The target is the plasmid maintenance system killer protein from Gammaproteobacteria.

Target sequence: MIPSTIERQLARKLDMLAAAEKECDLHNPTGNYYKRLSGTFQGWSSMRVNIQWRLMFRWRNDAADLIYLDPHQDT

Starting antibody Fv, numbered sequentially along each chain: VH: EVQLQESGPGLVKPGGSLSLSCAASGFTFRYADFSWVRQTPERGLEWVAYISFVKNPKYAPSTVKGRFTVSRDNAKNTLYLQMNSLTSEDTAVYYCAARGPLSHVGFQYWGQGTLVTVSS VL: DIQMTQSPASLSASVGDRVTITCRASENIDILLAWYQQKPGKSPKLLVYNADKLEEGVPSRFSGSGSGTDFSLTISSLQPEDFATYYCQHRSFSSITFGSGTKLEIK

The two are predicted to dock like this:
Amino acid sequence: MIPSTIERQLARKLDMLAAAEKECDLHNPTGNYYKRLSGTFQGWSSMRVNIQWRLMFRWRNDAADLIYLDPHQDT
Amino acid sequence: EVQLQESGPGLVKPGGSLSLSCAASGFTFRYADFSWVRQTPERGLEWVAYISFVKNPKYAPSTVKGRFTVSRDNAKNTLYLQMNSLTSEDTAVYYCAARGPLSHVGFQYWGQGTLVTVSS
Amino acid sequence: DIQMTQSPASLSASVGDRVTITCRASENIDILLAWYQQKPGKSPKLLVYNADKLEEGVPSRFSGSGSGTDFSLTISSLQPEDFATYYCQHRSFSSITFGSGTKLEIK
């Protein structure tokens, strides 16, 4: 379900999402590659976990919600 | 195998309190989101409370009016619902339901349900 | 609060029929809609998520469609085991809302 190879990095990213008070906090560190998505994912945000995995979520009312782990091809 | 098991059935007089628990196994509890959903034949499925893995609780405000508190204990893999000031309108089967760890937004896993009866 | 209007409330159909149930949201909910099947005495079972994605292990005769405010669940060839009540469900940041249900009776 959750790949064991990313568990430590994933936990760090999830802690960042839980601690963020404003959307701008998500841009730091820059390795988050935080962005709001467009097109079919309008209204969603993404944050990088590693080359293969990203977190998808909706940012609203200064909180992340509907957070899921998404495989993507960054290579 | 994923399992959710609500605490056993409860009978409470109006104005009383009851605490429900839901024990979970078979998945990474700390990254799952949970909901309490209740059901009667007349009203169907009705959302009661939700708690995300970042412990951000939300409630069905018109239904519960501040009387219910959802919480989770990630160390014990257990979800809780504290219900206070119960009325006969709270009589229902109560389910715990889970969105799998960082999975899609649907509730994939459901307990078998536990009957709560509020009657004088 | 978002209201989910589900129709019809009940439906009778024969084995082999194509059946469509609808759900309408009171405001745009994008694709954040799920469908559940519930048989008497059992807990709900997820069929469809994100409007049109079939949950693992669900027969291919089930399909979901829609976005925005209008959604449907279709069973392409009704089987005897499909006798159940079907619920749509929406989730937002602030609330989770179920439709009132559609009771599907065979015959």

All structures and binding changes described here are computational predictions, not experimental observations.

## Mutant 1

Heavy-chain R99K leaves predicted affinity about the same. Arginine hydrogen-bonds to the backbone of target I67, whereas lysine only grazes that residue and the pose shifts. The bond appears dispensable. The starting design remains the parent sequence, which is replaced only when a mutant improves on it.

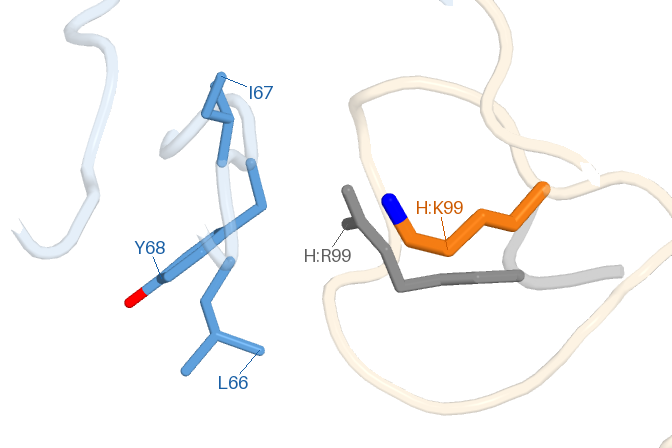
Heavy-chain R99K beside target L66, I67 and Y68, with the old side chain gray, the new one orange and target residues blue. The close-ups each come from a single predicted structure, whose polar contacts are dashed; only those that persist from model to model count as bonds in the text.

## Mutant 2

With heavy-chain S103N + light-chain S92D + F93Y, predicted affinity holds steady. The tyrosine adds a hydrogen bond to target R60 but gives up packing on R58 and W59, possibly an even trade. The other two positions make little contact before or after.

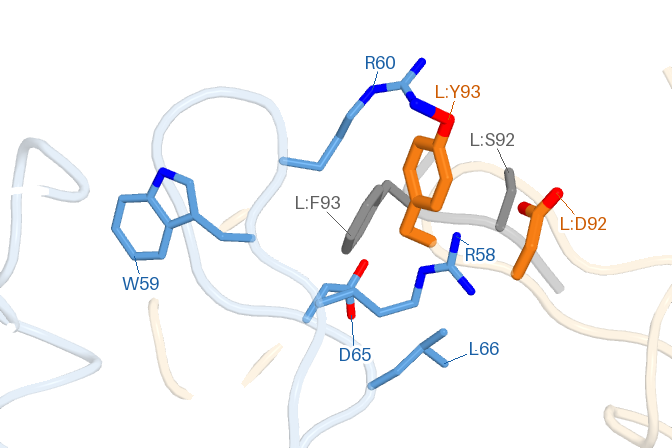
Light-chain S92D + F93Y near target R58, W59, R60, D65 and L66.

## Mutant 3

Heavy-chain P57R increases predicted affinity and joins the parent sequence. Proline at this CDR-H2 position has no lasting contact, while arginine reaches the backbone of target N61 with a hydrogen bond and packs against A63. Heavy-chain Y31 and K55 also gain hydrogen bonds, although heavy-chain K58 loses its salt bridge to target D65. The benefit may come from this wider adjustment as well as from arginine itself.

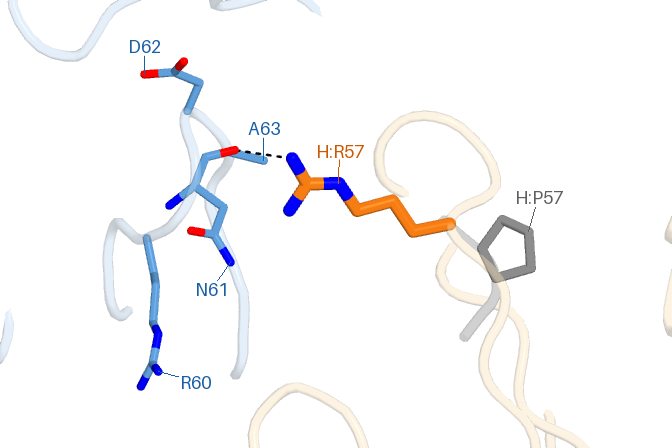
Heavy-chain P57R beside target R60, N61, D62 and A63.

## Mutant 4

Heavy-chain Y31I + K55E + Y59N decreases predicted affinity. In CDR-H1, Y31 lies along a target helix and hydrogen-bonds to D15 and the A11 backbone; isoleucine offers only nonpolar contact with target I2 and L14. K55E removes hydrogen bonds to the target backbone at A18 and A20, Y59N removes a marginal contact, and the pose shifts. The lost bonds are a plausible cause, but no single mutation can be blamed.

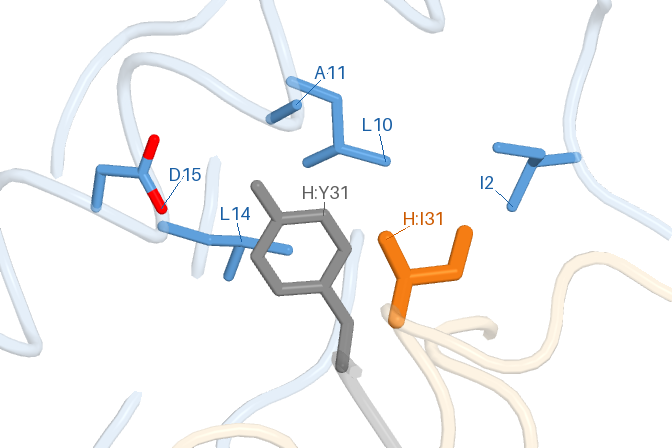
Heavy-chain Y31I with target I2, L10, A11, L14 and D15.

## Mutant 5

After heavy-chain R57T, predicted affinity decreases. The short threonine keeps neither the bond to target N61 nor the packing on A63, and heavy-chain K55 loses its bonds to the target backbone. The salt bridge from heavy-chain K58 to target D65 returns, apparently without compensating.

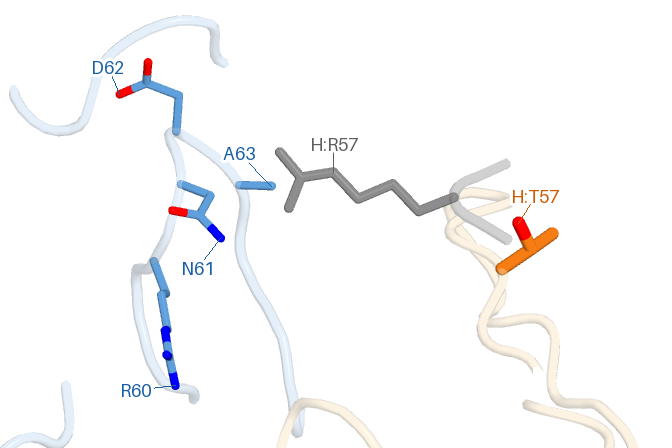
Heavy-chain R57T near target R60 through A63.

## Mutant 6

Light-chain F93L has little effect on predicted affinity. Leucine covers the same target residues, R58, R60 and D65, and also reaches L66. This CDR-L3 position seems not to need an aromatic ring.

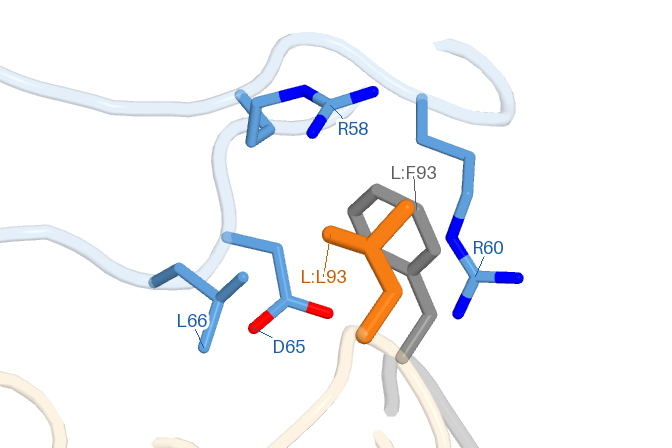
Light-chain F93L with target R58, R60, D65 and L66.

## Mutant 7

Heavy-chain S103I leaves predicted affinity essentially unchanged. Serine in this part of CDR-H3 brushes target Y68, and isoleucine only skims Y68 and L69, so the added nonpolar bulk finds little to rest against.

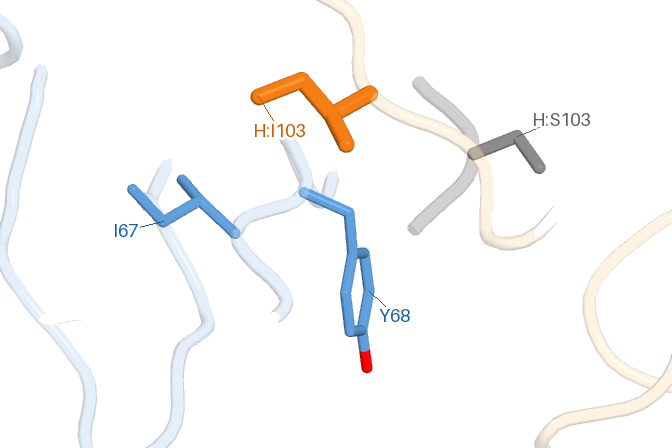
Heavy-chain S103I near target I67 and Y68.

## Mutant 8

With heavy-chain Y31R + K55R + L102R, predicted affinity decreases sharply. No reliable pose emerges, so the new contacts are unknown. In the parent sequence, Y31 packs against target A11, L14 and D15, K55 bonds to the target backbone, and L102 rests on target L69. These largely nonpolar surfaces may accommodate bulky charged groups poorly.

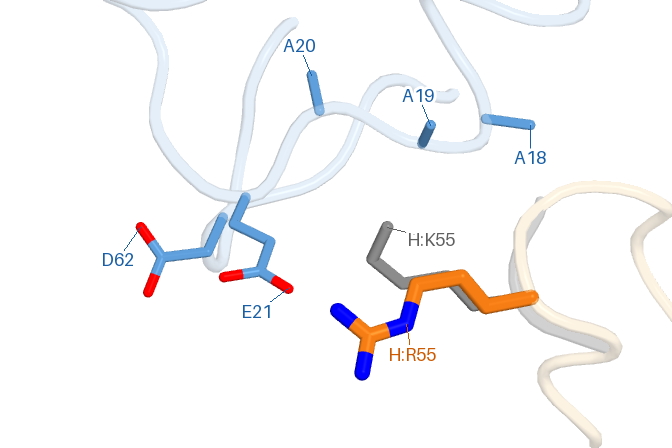
Heavy-chain K55R, with the mutant laid onto the parent's pose, near target A18 through E21 and D62.

## Mutant 9

Light-chain R91W makes no clear difference to predicted affinity. Tryptophan keeps the packing on target L66 but loses the salt bridge to D65. Heavy-chain Y59 picks up a hydrogen bond to that aspartate, which may offset the loss.

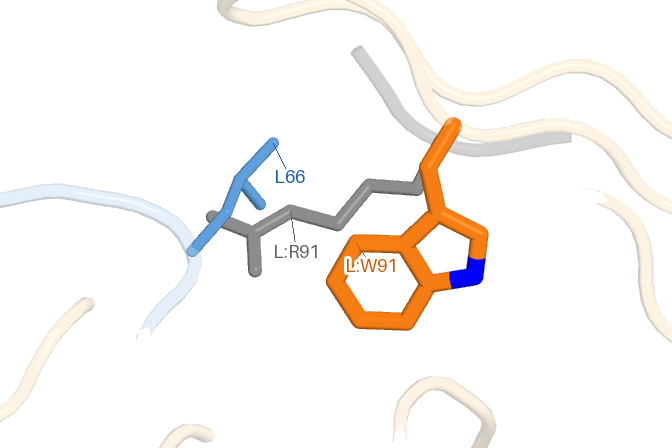
Light-chain R91W beside target L66, with the parent laid onto the mutant's pose.

## Mutant 10

For heavy-chain R99W + H104M, predicted affinity stays level. Tryptophan drops the hydrogen bond to target I67, again suggesting that it is optional. Methionine preserves the histidine's packing on target W44 and Y68, though not on L66.

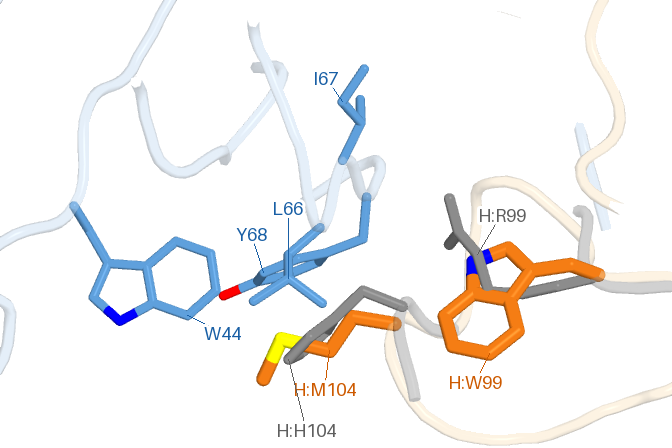
Heavy-chain R99W + H104M with target W44, L66, I67 and Y68.

## Mutant 11

Heavy-chain R57N leaves predicted affinity about where it is. Asparagine loses the bond to target N61 and scarcely reaches A63. Arginine's direct contacts therefore seem nonessential, and they do not explain why asparagine is tolerated while threonine is not. One possibility is that threonine alone disturbs the bonds made by heavy-chain K55.

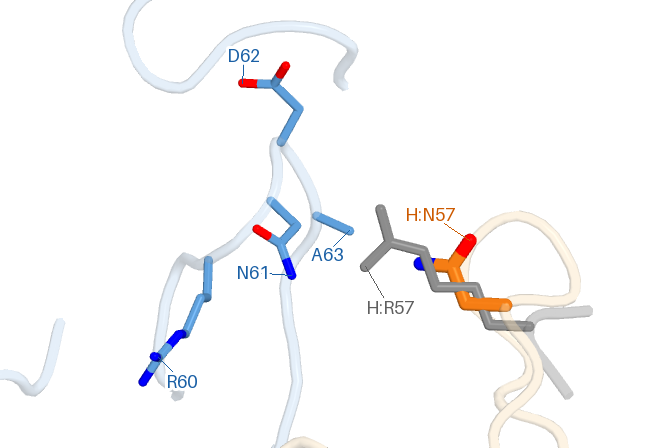
Heavy-chain R57N beside target R60 through A63.

## Mutant 12

Heavy-chain G100E + S103Y + light-chain D30R decreases predicted affinity. In CDR-L1, D30 forms a salt bridge with target R58, while arginine bonds to the backbone of target T40 instead. E100 makes no stable contact and Y103 only glancing ones. The lost charge pair may matter, but so may changes within CDR-H3.

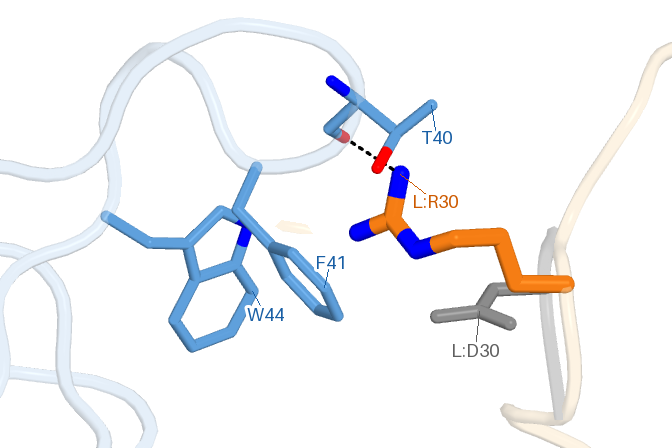
Light-chain D30R near target T40, F41 and W44, with the parent laid onto the mutant's pose.

## Mutant 13

Heavy-chain S103F + light-chain I29D + D30K increases predicted affinity, and all three enter the parent sequence. Their contacts are faint: F103 with target I67 and Y68, D29 with target R58, and K30 with target Q42, W44 and R58. The salt bridge to R58 disappears here too, so it is evidently not required.

The gain may be indirect. Heavy-chain K55 now packs on target A63, heavy-chain Y59 bonds to target D65, and light-chain I31 meets target L66.

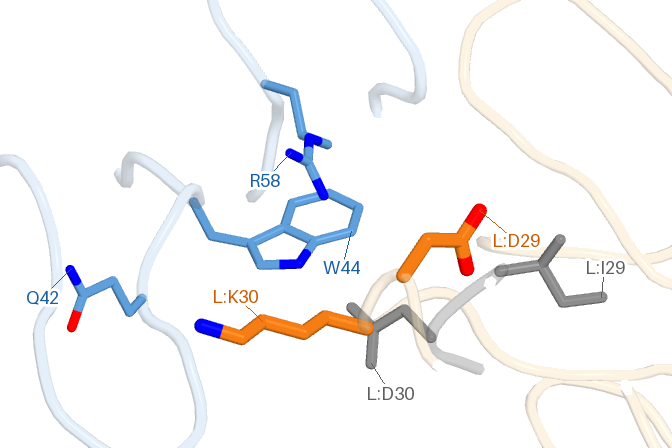
Light-chain I29D + D30K near target Q42, W44 and R58.

## Mutant 14

With heavy-chain F103Y + light-chain K30R + R91E, predicted affinity decreases. R91E replaces the salt-bridge partner of target D65 with a like charge and loosens packing on target L66, which light-chain I31 also leaves. The other two positions have marginal contacts at most. Since tryptophan is tolerated at light-chain 91, repulsion or lost packing seems likelier than the missing bridge alone, though the mutations are not separated.

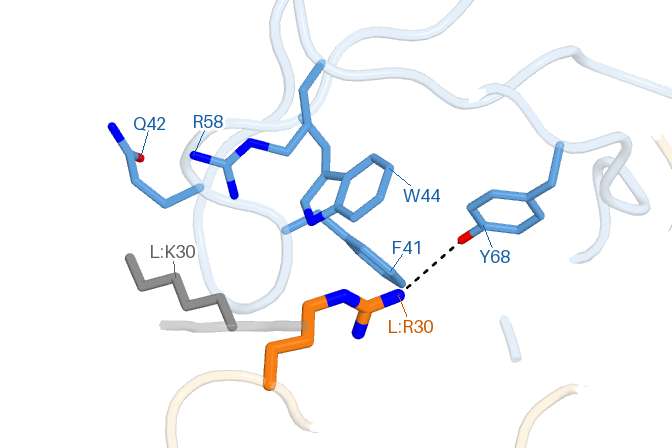
Light-chain K30R with target F41, Q42, W44, R58 and Y68.

## Mutant 15

Heavy-chain V54I produces no appreciable change in predicted affinity. The larger side chain extends its packing from target A18 to L17 and I67, but the extra contact brings no evident benefit.

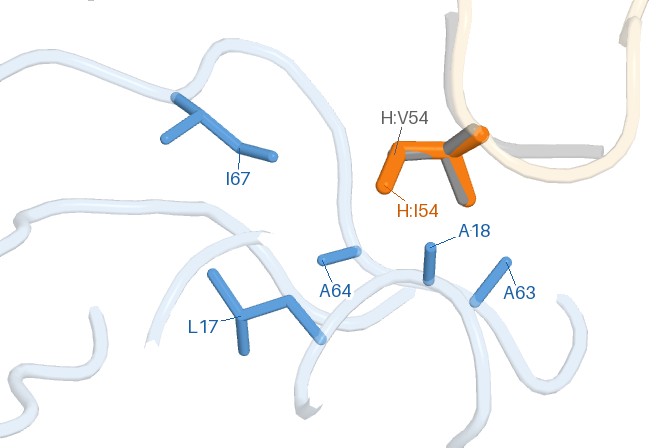
Heavy-chain V54I among target L17, A18, A63, A64 and I67.

## Mutant 16

Heavy-chain Y31D + R57N + R99F causes a large decrease in predicted affinity. All three positions lose contact, the pose shifts, and heavy-chain F53, V54 and K55 lose interactions with the target helix. R57N alone is tolerated, as are other replacements at 99, so suspicion falls on Y31D. It removes the ring and could repel target D15, although a combined effect remains possible.

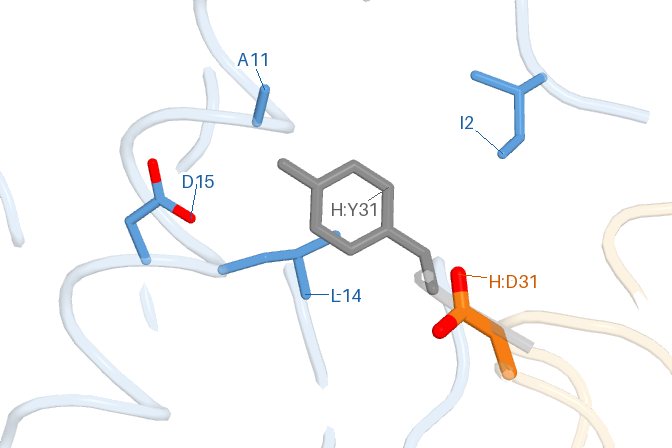
Heavy-chain Y31D near target I2, A11, L14 and D15.

## Mutant 17

With heavy-chain G100Q + G106W, predicted affinity increases, and both mutations are kept. Neither position has a lasting target contact before or after, but their CDR-H3 neighbors rearrange. Heavy-chain P101, L102 and F103 gain packing on target I67, I2 and W53, respectively, while heavy-chain H104 leaves target W44 and Y68. Replacing two flexible glycines may favor a loop shape that presents its nonpolar residues better.

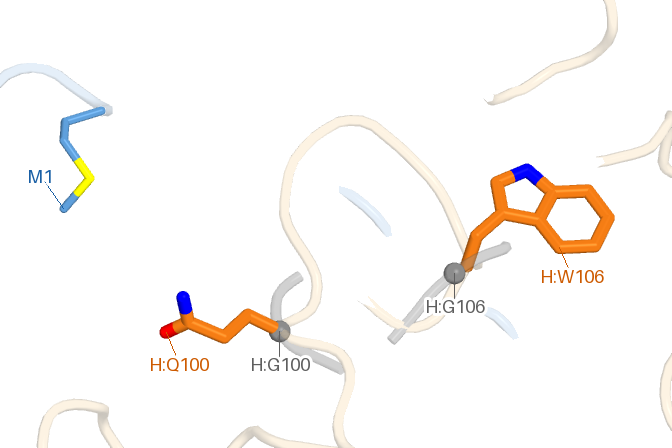
Heavy-chain G100Q + G106W with target M1.

## Final sequence

Mutant 17 is the best design overall, with predicted affinity far above that of the start. It carries heavy-chain P57R + G100Q + S103F + G106W and light-chain I29D + D30K.

Final Fv: VH: EVQLQESGPGLVKPGGSLSLSCAASGFTFRYADFSWVRQTPERGLEWVAYISFVKNRKYAPSTVKGRFTVSRDNAKNTLYLQMNSLTSEDTAVYYCAARQPLFHVWFQYWGQGTLVTVSS VL: DIQMTQSPASLSASVGDRVTITCRASENDKILLAWYQQKPGKSPKLLVYNADKLEEGVPSRFSGSGSGTDFSLTISSLQPEDFATYYCQHRSFSSITFGSGTKLEIK

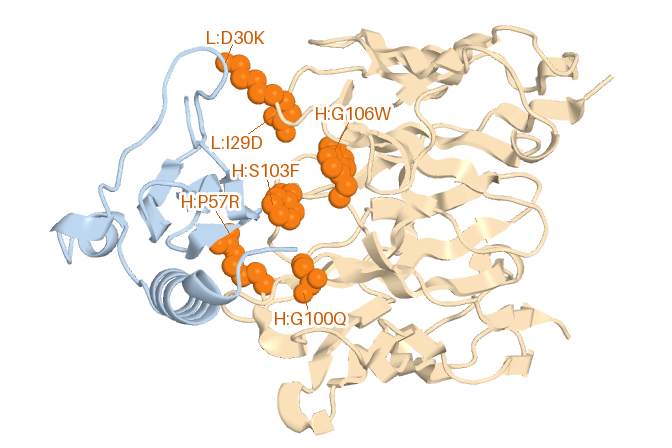
The final complex, with the target pale blue, the binder pale orange and side chains that differ from the start as orange spheres.

## What the predictions favor

At the target helix spanning A11 to A18, the predictions favor packing combined with hydrogen-bond donors. Heavy-chain Y31 supplies both, F53 and V54 cover target A18, and K55 bonds to the backbone at the helix end. At heavy-chain 57, beside target R60 through A63, arginine fares better than proline or threonine, with asparagine about equal to arginine.

The nonpolar target surface around I2, W53 and L66 through L69 suits a hydrophobic CDR-H3 tip. Heavy-chain P101, L102, F103 and V105 pack there, with backbone hydrogen bonds to target L69. The heavy-chain Q100 and W106 pair is favored over glycines, apparently through loop shape. Heavy-chain 99 is permissive, while light-chain 91 and 93 accept other large side chains that preserve packing on target L66 and R60.

The predictions argue against replacing heavy-chain Y31, putting a charge at heavy-chain 102, or placing an acid at heavy-chain 55 or light-chain 91. Each of these cautions rests on combined mutations, so the individual costs remain uncertain.